Design review: a nanobody against a Mycobacteriales VRR-NUC protein

The target is a VRR-NUC domain-containing protein from Mycobacteriales.

Target sequence: MSTRPTAPRESAVERHLVQRCAEIGVLCLKFTSPGHVGVPDRVLMGHDANGDSVTLFVEVKRPGEVPRPNQVATIQKMRDHGQHAVVADSKSQVDVLLDDYFTRPAVPITERDPHDAPLPGRAGHIVTSLY

Starting nanobody, numbered sequentially along the chain: EVQLVESGGGLVQPGGSLTLSCAASGSVSDILRMAWYRQAPGKKRELVAGIRPNGATTYMDSVKGRFTISRDNAKNSVYLQMNSLRAEDTAVYYCTALVLDRRTEKANPYWGQGTLVTVSS

This is the structural model for those sequences.
Amino acid sequence: MSTRPTAPRESAVERHLVQRCAEIGVLCLKFTSPGHVGVPDRVLMGHDANGDSVTLFVEVKRPGEVPRPNQVATIQKMRDHGQHAVVADSKSQVDVLLDDYFTRPAVPITERDPHDAPLPGRAGHIVTSLY
Amino acid sequence: EVQLVESGGGLVQPGGSLTLSCAASGSVSDILRMAWYRQAPGKKRELVAGIRPNGATTYMDSVKGRFTISRDNAKNSVYLQMNSLRAEDTAVYYCTALVLDRRTEKANPYWGQGTLVTVSS
């Protein structure tokens, strides 16, 4: 029988990571390395605020869950080889990591969801509105 | 555990300058970066500037060329020089540190209590 836990699954933190990456234009791919255990779940690719390319590896865990020793060792090795690699186990950590490593897009679309509602106070009423 | 102490906030006229300071203490050997965030009333918190131990810096677009972040590694302190201040720079500024837990490789954020910057005529 599963003992587990009531804590949010990795999928909740990972879904947040994926959603936030899409909002800010960061490519978020699953990362695998056949034959090498302990690699992080995700590789993130984008640009920092200076326009320089950034690659960030993230191992996603359930809140409070610790990585296995082989995961820790692999992440340390990746960092020793000049890569950015960390563990995150909460939505707030994900938010801080994304702010830290990647720029917000210059286009304001991701700051406002254009599908939420018409902007108040603009000249536009929806001329064609049968929304 | 890391403690962050900010100083340097205040009231300043548009076009003026302020320097914010943040000193980190405690388990400071594993800081991955230090940064300044700000939050104005009714707005989301936003990263203003960050600096890493190797000196690499990042800035939000609206402050580039006006703000400069710097670090004194010996004092575990960061500074934000804010020039050509504008009304839209009015906010509570928070010092942050992203700290690596060497046992788990988790990157944990720590926050100061904030310092108010008001830019007003």

Every structure and binding outcome here is predicted by computation, and none has been measured.

The first design, E105->G in the binder's CDR3, is predicted to weaken binding. The glutamate lies against target V72, I75 and Q76, hydrogen-bonds to Q76 and forms a salt bridge with R79. Glycine keeps only the backbone hydrogen bond to target V87, and binder K106 also loses its bond to the backbone of target E65. Leaving this helical surface uncovered probably accounts for the loss. The starting design remains the incumbent.

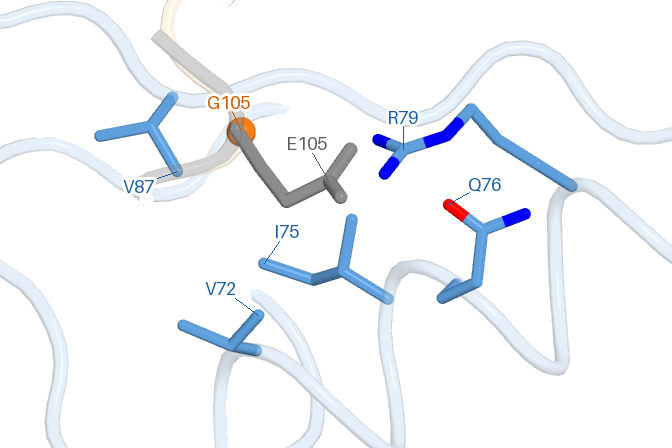
E105->G beside target V72, I75, Q76, R79 and V87, with the old side chain gray, the new one orange and target residues blue. Throughout, dashed lines are the polar contacts of just the one model drawn; the description keeps to bonds found in a majority of the models.

R33->V + T57->V comes out ahead in the prediction and becomes the incumbent. In CDR1, V33 gives up the arginine's salt bridge to target D100 but still touches that residue and now reaches target Y101. In CDR2, V57 keeps the backbone hydrogen bond to target N50, while binder R52 loses its own salt bridge to D100. Nonpolar contact at position 33 may outweigh the lost charge pairs, though the two mutations cannot be credited separately.

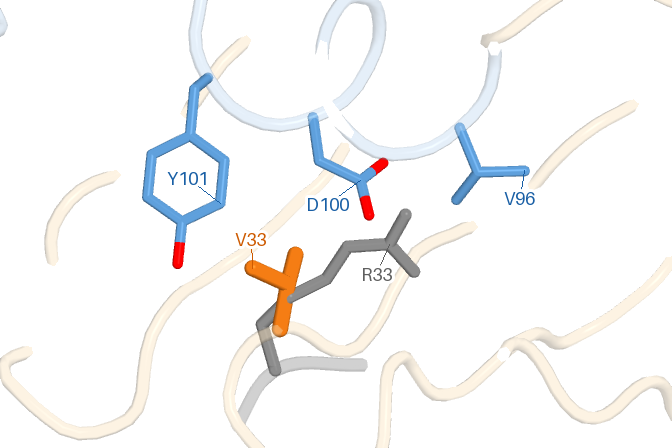
R33->V with target V96, D100 and Y101.

K106->E is expected to reduce affinity sharply. The CDR3 lysine rests against target V87 and D89, pairs with the charge of D89 and hydrogen-bonds to the E65 backbone. The glutamate variant cannot be placed reliably on the target, so its contacts are unknown, but repulsion from D89 is a likely cause.

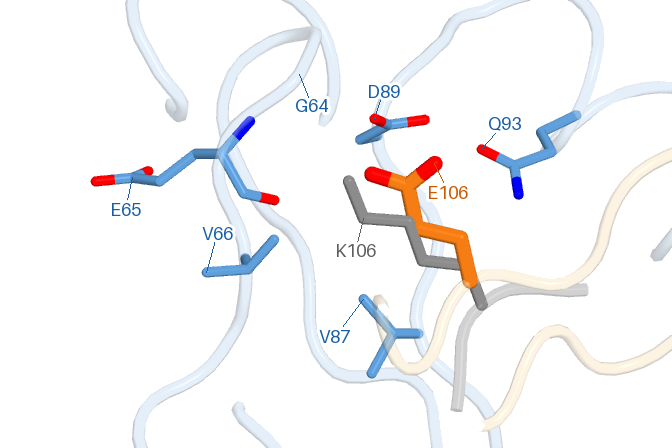
K106->E laid onto the incumbent's pose, near target E65, V87 and D89.

At the same position, K106->F is predicted to be strongly deleterious. The binder shifts, and the ring lies against target V66, P67, V87, A88 and D89. This broader contact apparently cannot replace the lysine's salt bridge and hydrogen bond, so K106 stays.

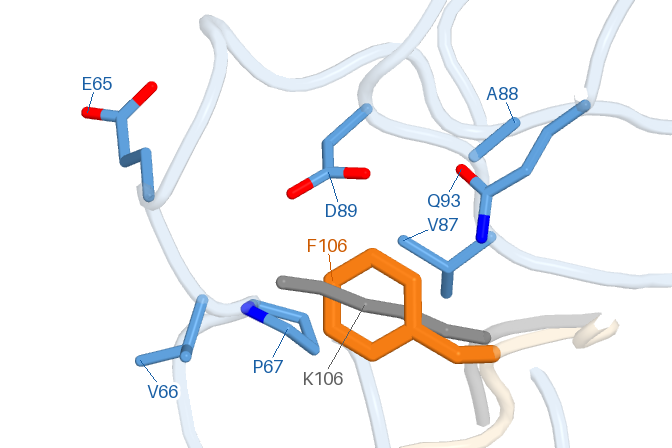
K106->F among target V66, P67, V87, A88 and D89.

T58->L, in CDR2, is predicted to be neutral. Threonine only grazes target D48, A49 and D100, whereas leucine settles against D48 and A49 in a shifted pose. The closer contact brings no evident advantage, and the mutation is not kept.

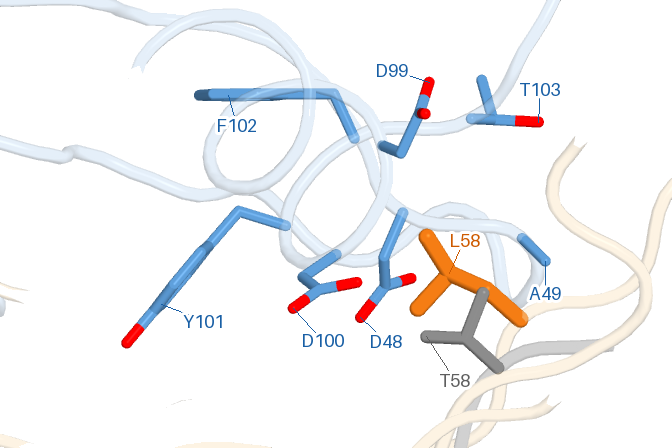
T58->L with target D48, A49 and the stretch from D99 to T103.

L32->F + R103->K falls far behind the incumbent in the prediction. Before and after, binder position 32 in CDR1 only brushes target V86 and Y101, and position 103 in CDR3 hardly reaches target V72. Binder V33 loses its contact with Y101, but the contacts do little to explain so large a drop.

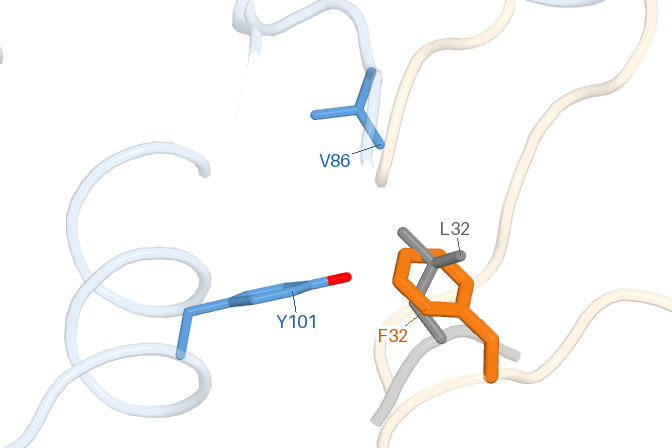
L32->F near target V86 and Y101, with the old binder laid onto the new pose.

A35->K, in CDR1, is expected to hurt binding. Alanine scarcely meets target D100, while lysine forms a salt bridge with it and hydrogen-bonds to the backbone of target D99 and D100. Binder R52 and L98 also gain contacts with D100, but the pose moves and V33 comes away from target Y101. Making room for the long side chain may cost more than the new bonds return.

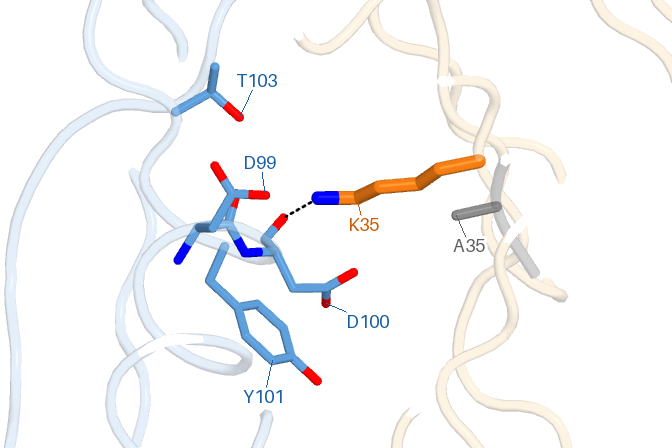
A35->K beside target D99, D100, Y101 and T103.

K106->L is predicted to weaken binding greatly. In an altered pose, leucine touches target V87, A88 and D89, but it has no charged tip to offer D89 or the E65 backbone. Together with the glutamate and phenylalanine designs, this suggests that the site needs a positively charged hydrogen-bond donor.

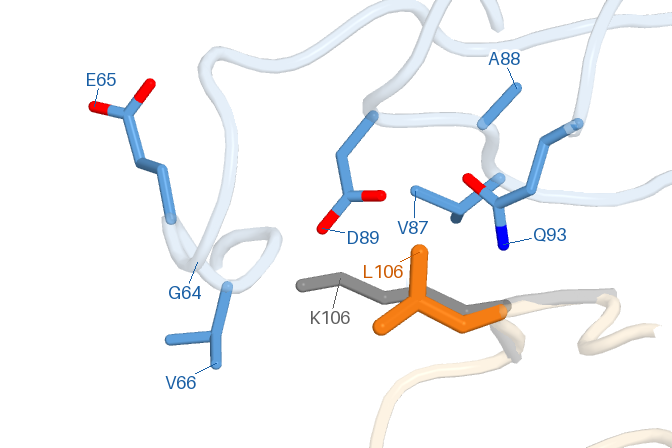
K106->L with target E65, V87, A88 and D89.

For A35->N, the expectation is a large reduction in affinity. The binder moves, and asparagine makes only glancing contact with target V96. Binder R52 gains contacts with target D100, while V33 again loses target Y101. Like lysine, asparagine may disturb the fit, and it has no salt bridge to compensate.

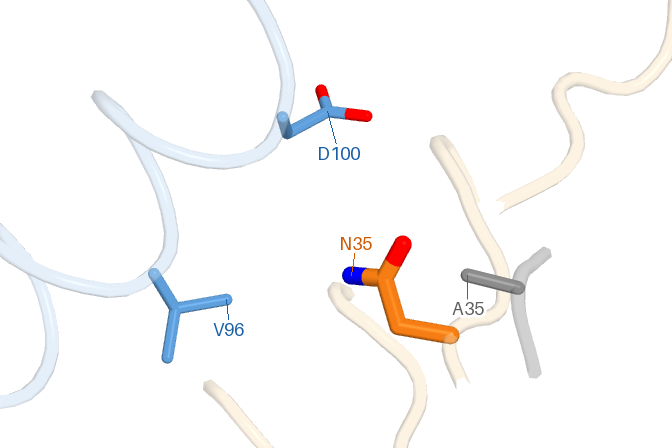
A35->N near target V96 and D100.

A35->Y comes out far behind in the prediction. No dependable pose emerges, so there are no new contacts to compare with alanine's light touch on target D100. All three larger residues fare worse, which suggests that space is limited here, and A35 is retained.

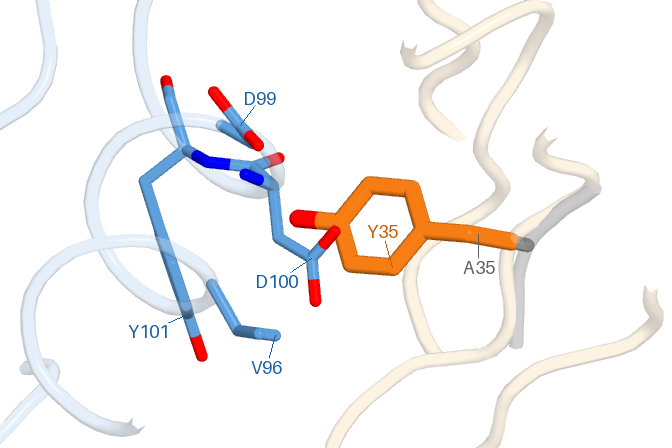
A35->Y laid onto the incumbent's pose, near target V96, D99, D100 and Y101.

V33->W is predicted to strengthen binding and is carried forward. Where valine touches target D100 and Y101, tryptophan spreads along the helix over V96, D99 and D100. As the pose adjusts, binder R52 regains its salt bridge with D100 and E105 loses contact with target V72. The broad indole ring plausibly covers this helix face better, and the restored charge pair may contribute.

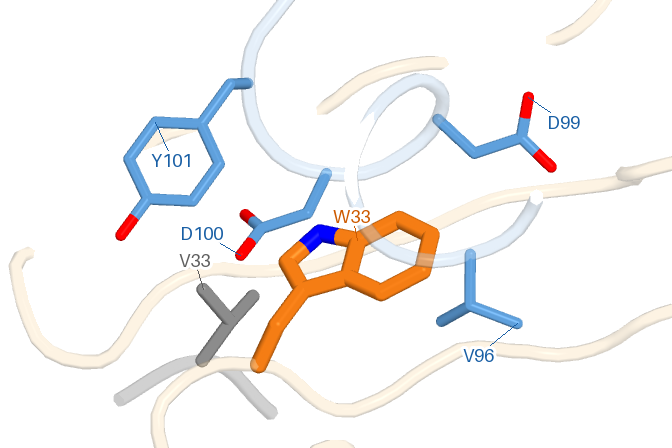
V33->W with target V96, D99, D100 and Y101.

R103->K alone is predicted to be neutral against this incumbent and is not adopted. The pose shifts, but either side chain only skims target V72. This points to L32->F as the likelier cause of the earlier pair's large drop, although that design carries valine at position 33.

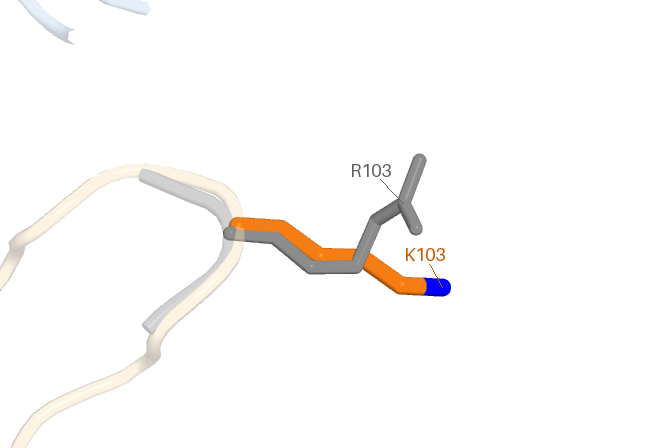
R103->K, with no target residue close enough to be drawn.

L98->I, in CDR3, is expected to reduce affinity. Both isomers contact target V96, L97 and D100, and in the shifted pose binder W33 even gains a hydrogen bond to D100. The contacts do not explain the result, though isoleucine's branch near the backbone may fit the helix less comfortably.

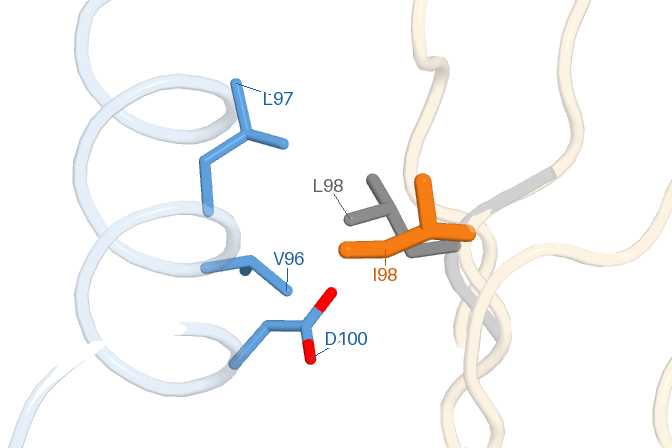
L98->I against target V96, L97 and D100.

A107->L is predicted to be highly deleterious. This CDR3 alanine nestles against target V86 and L97 while its backbone hydrogen-bonds to V87 and Q93. Leucine keeps V86 and V87 but loses L97 and Q93. The binder also moves, separating its T58 from target A49 and its L98 from target L97. The larger side chain probably keeps the loop from seating closely.

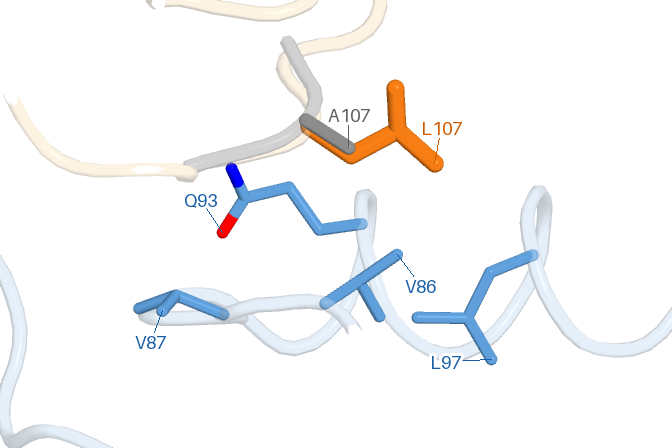
A107->L among target V86, V87, Q93 and L97.

With W33->K + R52->F, the design comes out behind in the prediction. K33 touches target D100 and bonds to its backbone but gives up V96 and D99. F52 keeps the contact with target Y101 but cannot form the D100 salt bridge. In the new pose, binder Y37 switches its hydrogen bond from target D99 to D100, E105 regains target V72, and L98 leaves target V96 and L97. Reduced nonpolar cover and the lost charge pair could both matter, and neither mutation can be singled out.

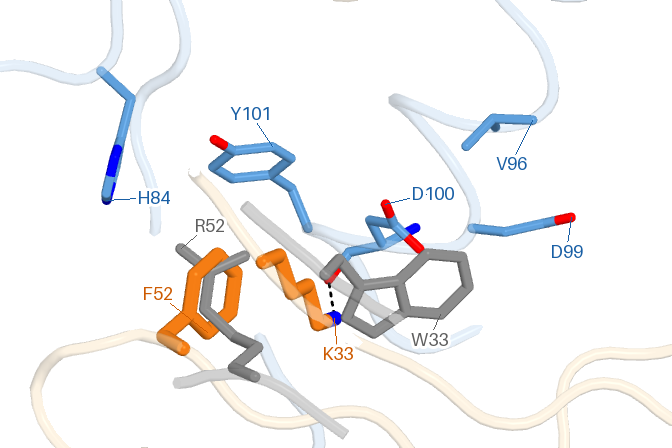
W33->K + R52->F with target H84, V96, D99, D100 and Y101.

E105->M is expected to enhance affinity, and this design becomes the incumbent. With some movement of the pose, methionine keeps the contacts with target I75 and Q76 and the backbone bond to V87, while giving up the Q76 hydrogen bond and the R79 salt bridge. Glycine loses those two polar interactions as well, yet falls behind. The site therefore seems to reward a long side chain covering the helix, and methionine may provide one without the cost of stripping water from a charge.

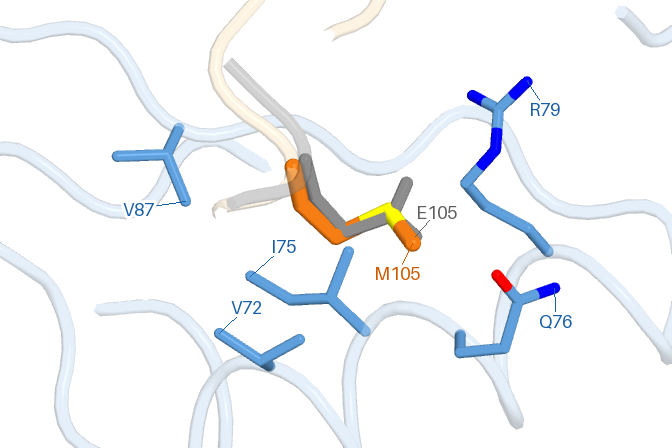
E105->M beside target V72, I75, Q76, R79 and V87.

W33->R + A107->P is predicted to weaken binding. Arginine forms a salt bridge with target D100 but leaves V96 and D99. Proline touches target Q93 and L97 and keeps the backbone bond to Q93, but it loses V86 and the backbone bond to V87, consistent with its lack of an amide hydrogen. The pose shifts, and although binder M105 gains contact with target V87, Y37 and L47 lose their interactions with target D99, and L98 loses target L97. Either mutation could be responsible, and neither is kept.

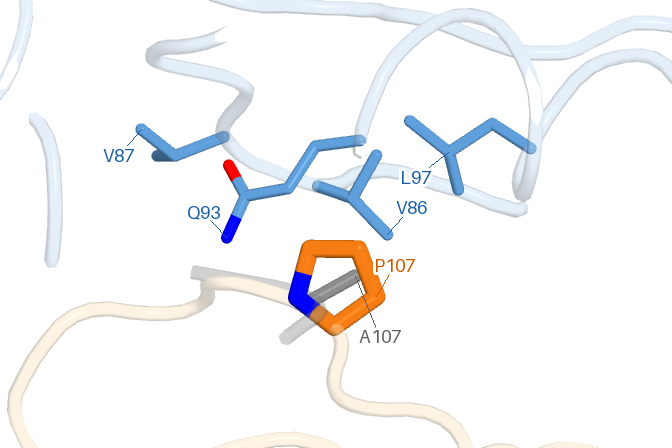
A107->P with target V86, V87, Q93 and L97.

The best design overall carries R33->W + T57->V + E105->M. It comes out far ahead of the start in the prediction, with a confidently modelled interface.

Final sequence: EVQLVESGGGLVQPGGSLTLSCAASGSVSDILWMAWYRQAPGKKRELVAGIRPNGAVTYMDSVKGRFTISRDNAKNSVYLQMNSLRAEDTAVYYCTALVLDRRTMKANPYWGQGTLVTVSS

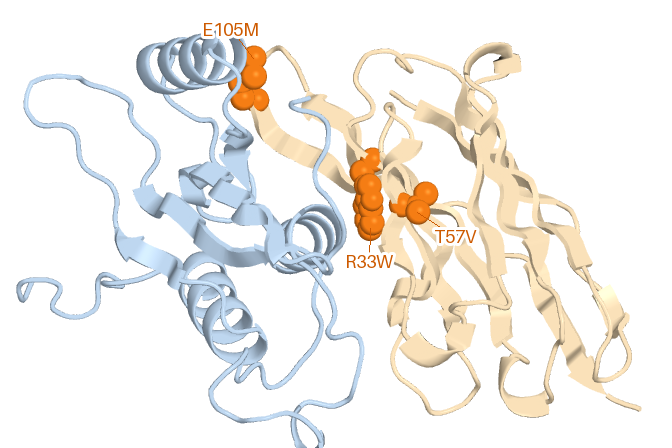
The whole final complex, with the target pale blue, the binder pale orange and the side chains that differ from the start as orange spheres.

The predictions favor a binder whose CDR3 runs along the target strand at V86 and V87, held by backbone hydrogen bonds from binder positions 105 and 107. Among the residues tried, that segment does best with a long nonpolar methionine at 105 over target I75 and Q76, a lysine at 106 reaching target D89 and the E65 backbone, and a small alanine at 107. Against the target helix from V96 to Y101, the favored binder residues are a broad aromatic at 33 and leucine at 98, with R52 pairing with target D100 and framework Y37 and L47 meeting target D99.

The predictions argue against acidic or nonpolar replacements for binder K106, larger residues at 35 or 107, glycine at 105, isoleucine at 98 and probably phenylalanine at 32. The single mutations at 58 and 103 make little difference, and the contribution of V57 is never isolated. Added salt bridges are an unreliable guide on this target, where the favored designs cover its helical surfaces while keeping the charge pair at binder position 106.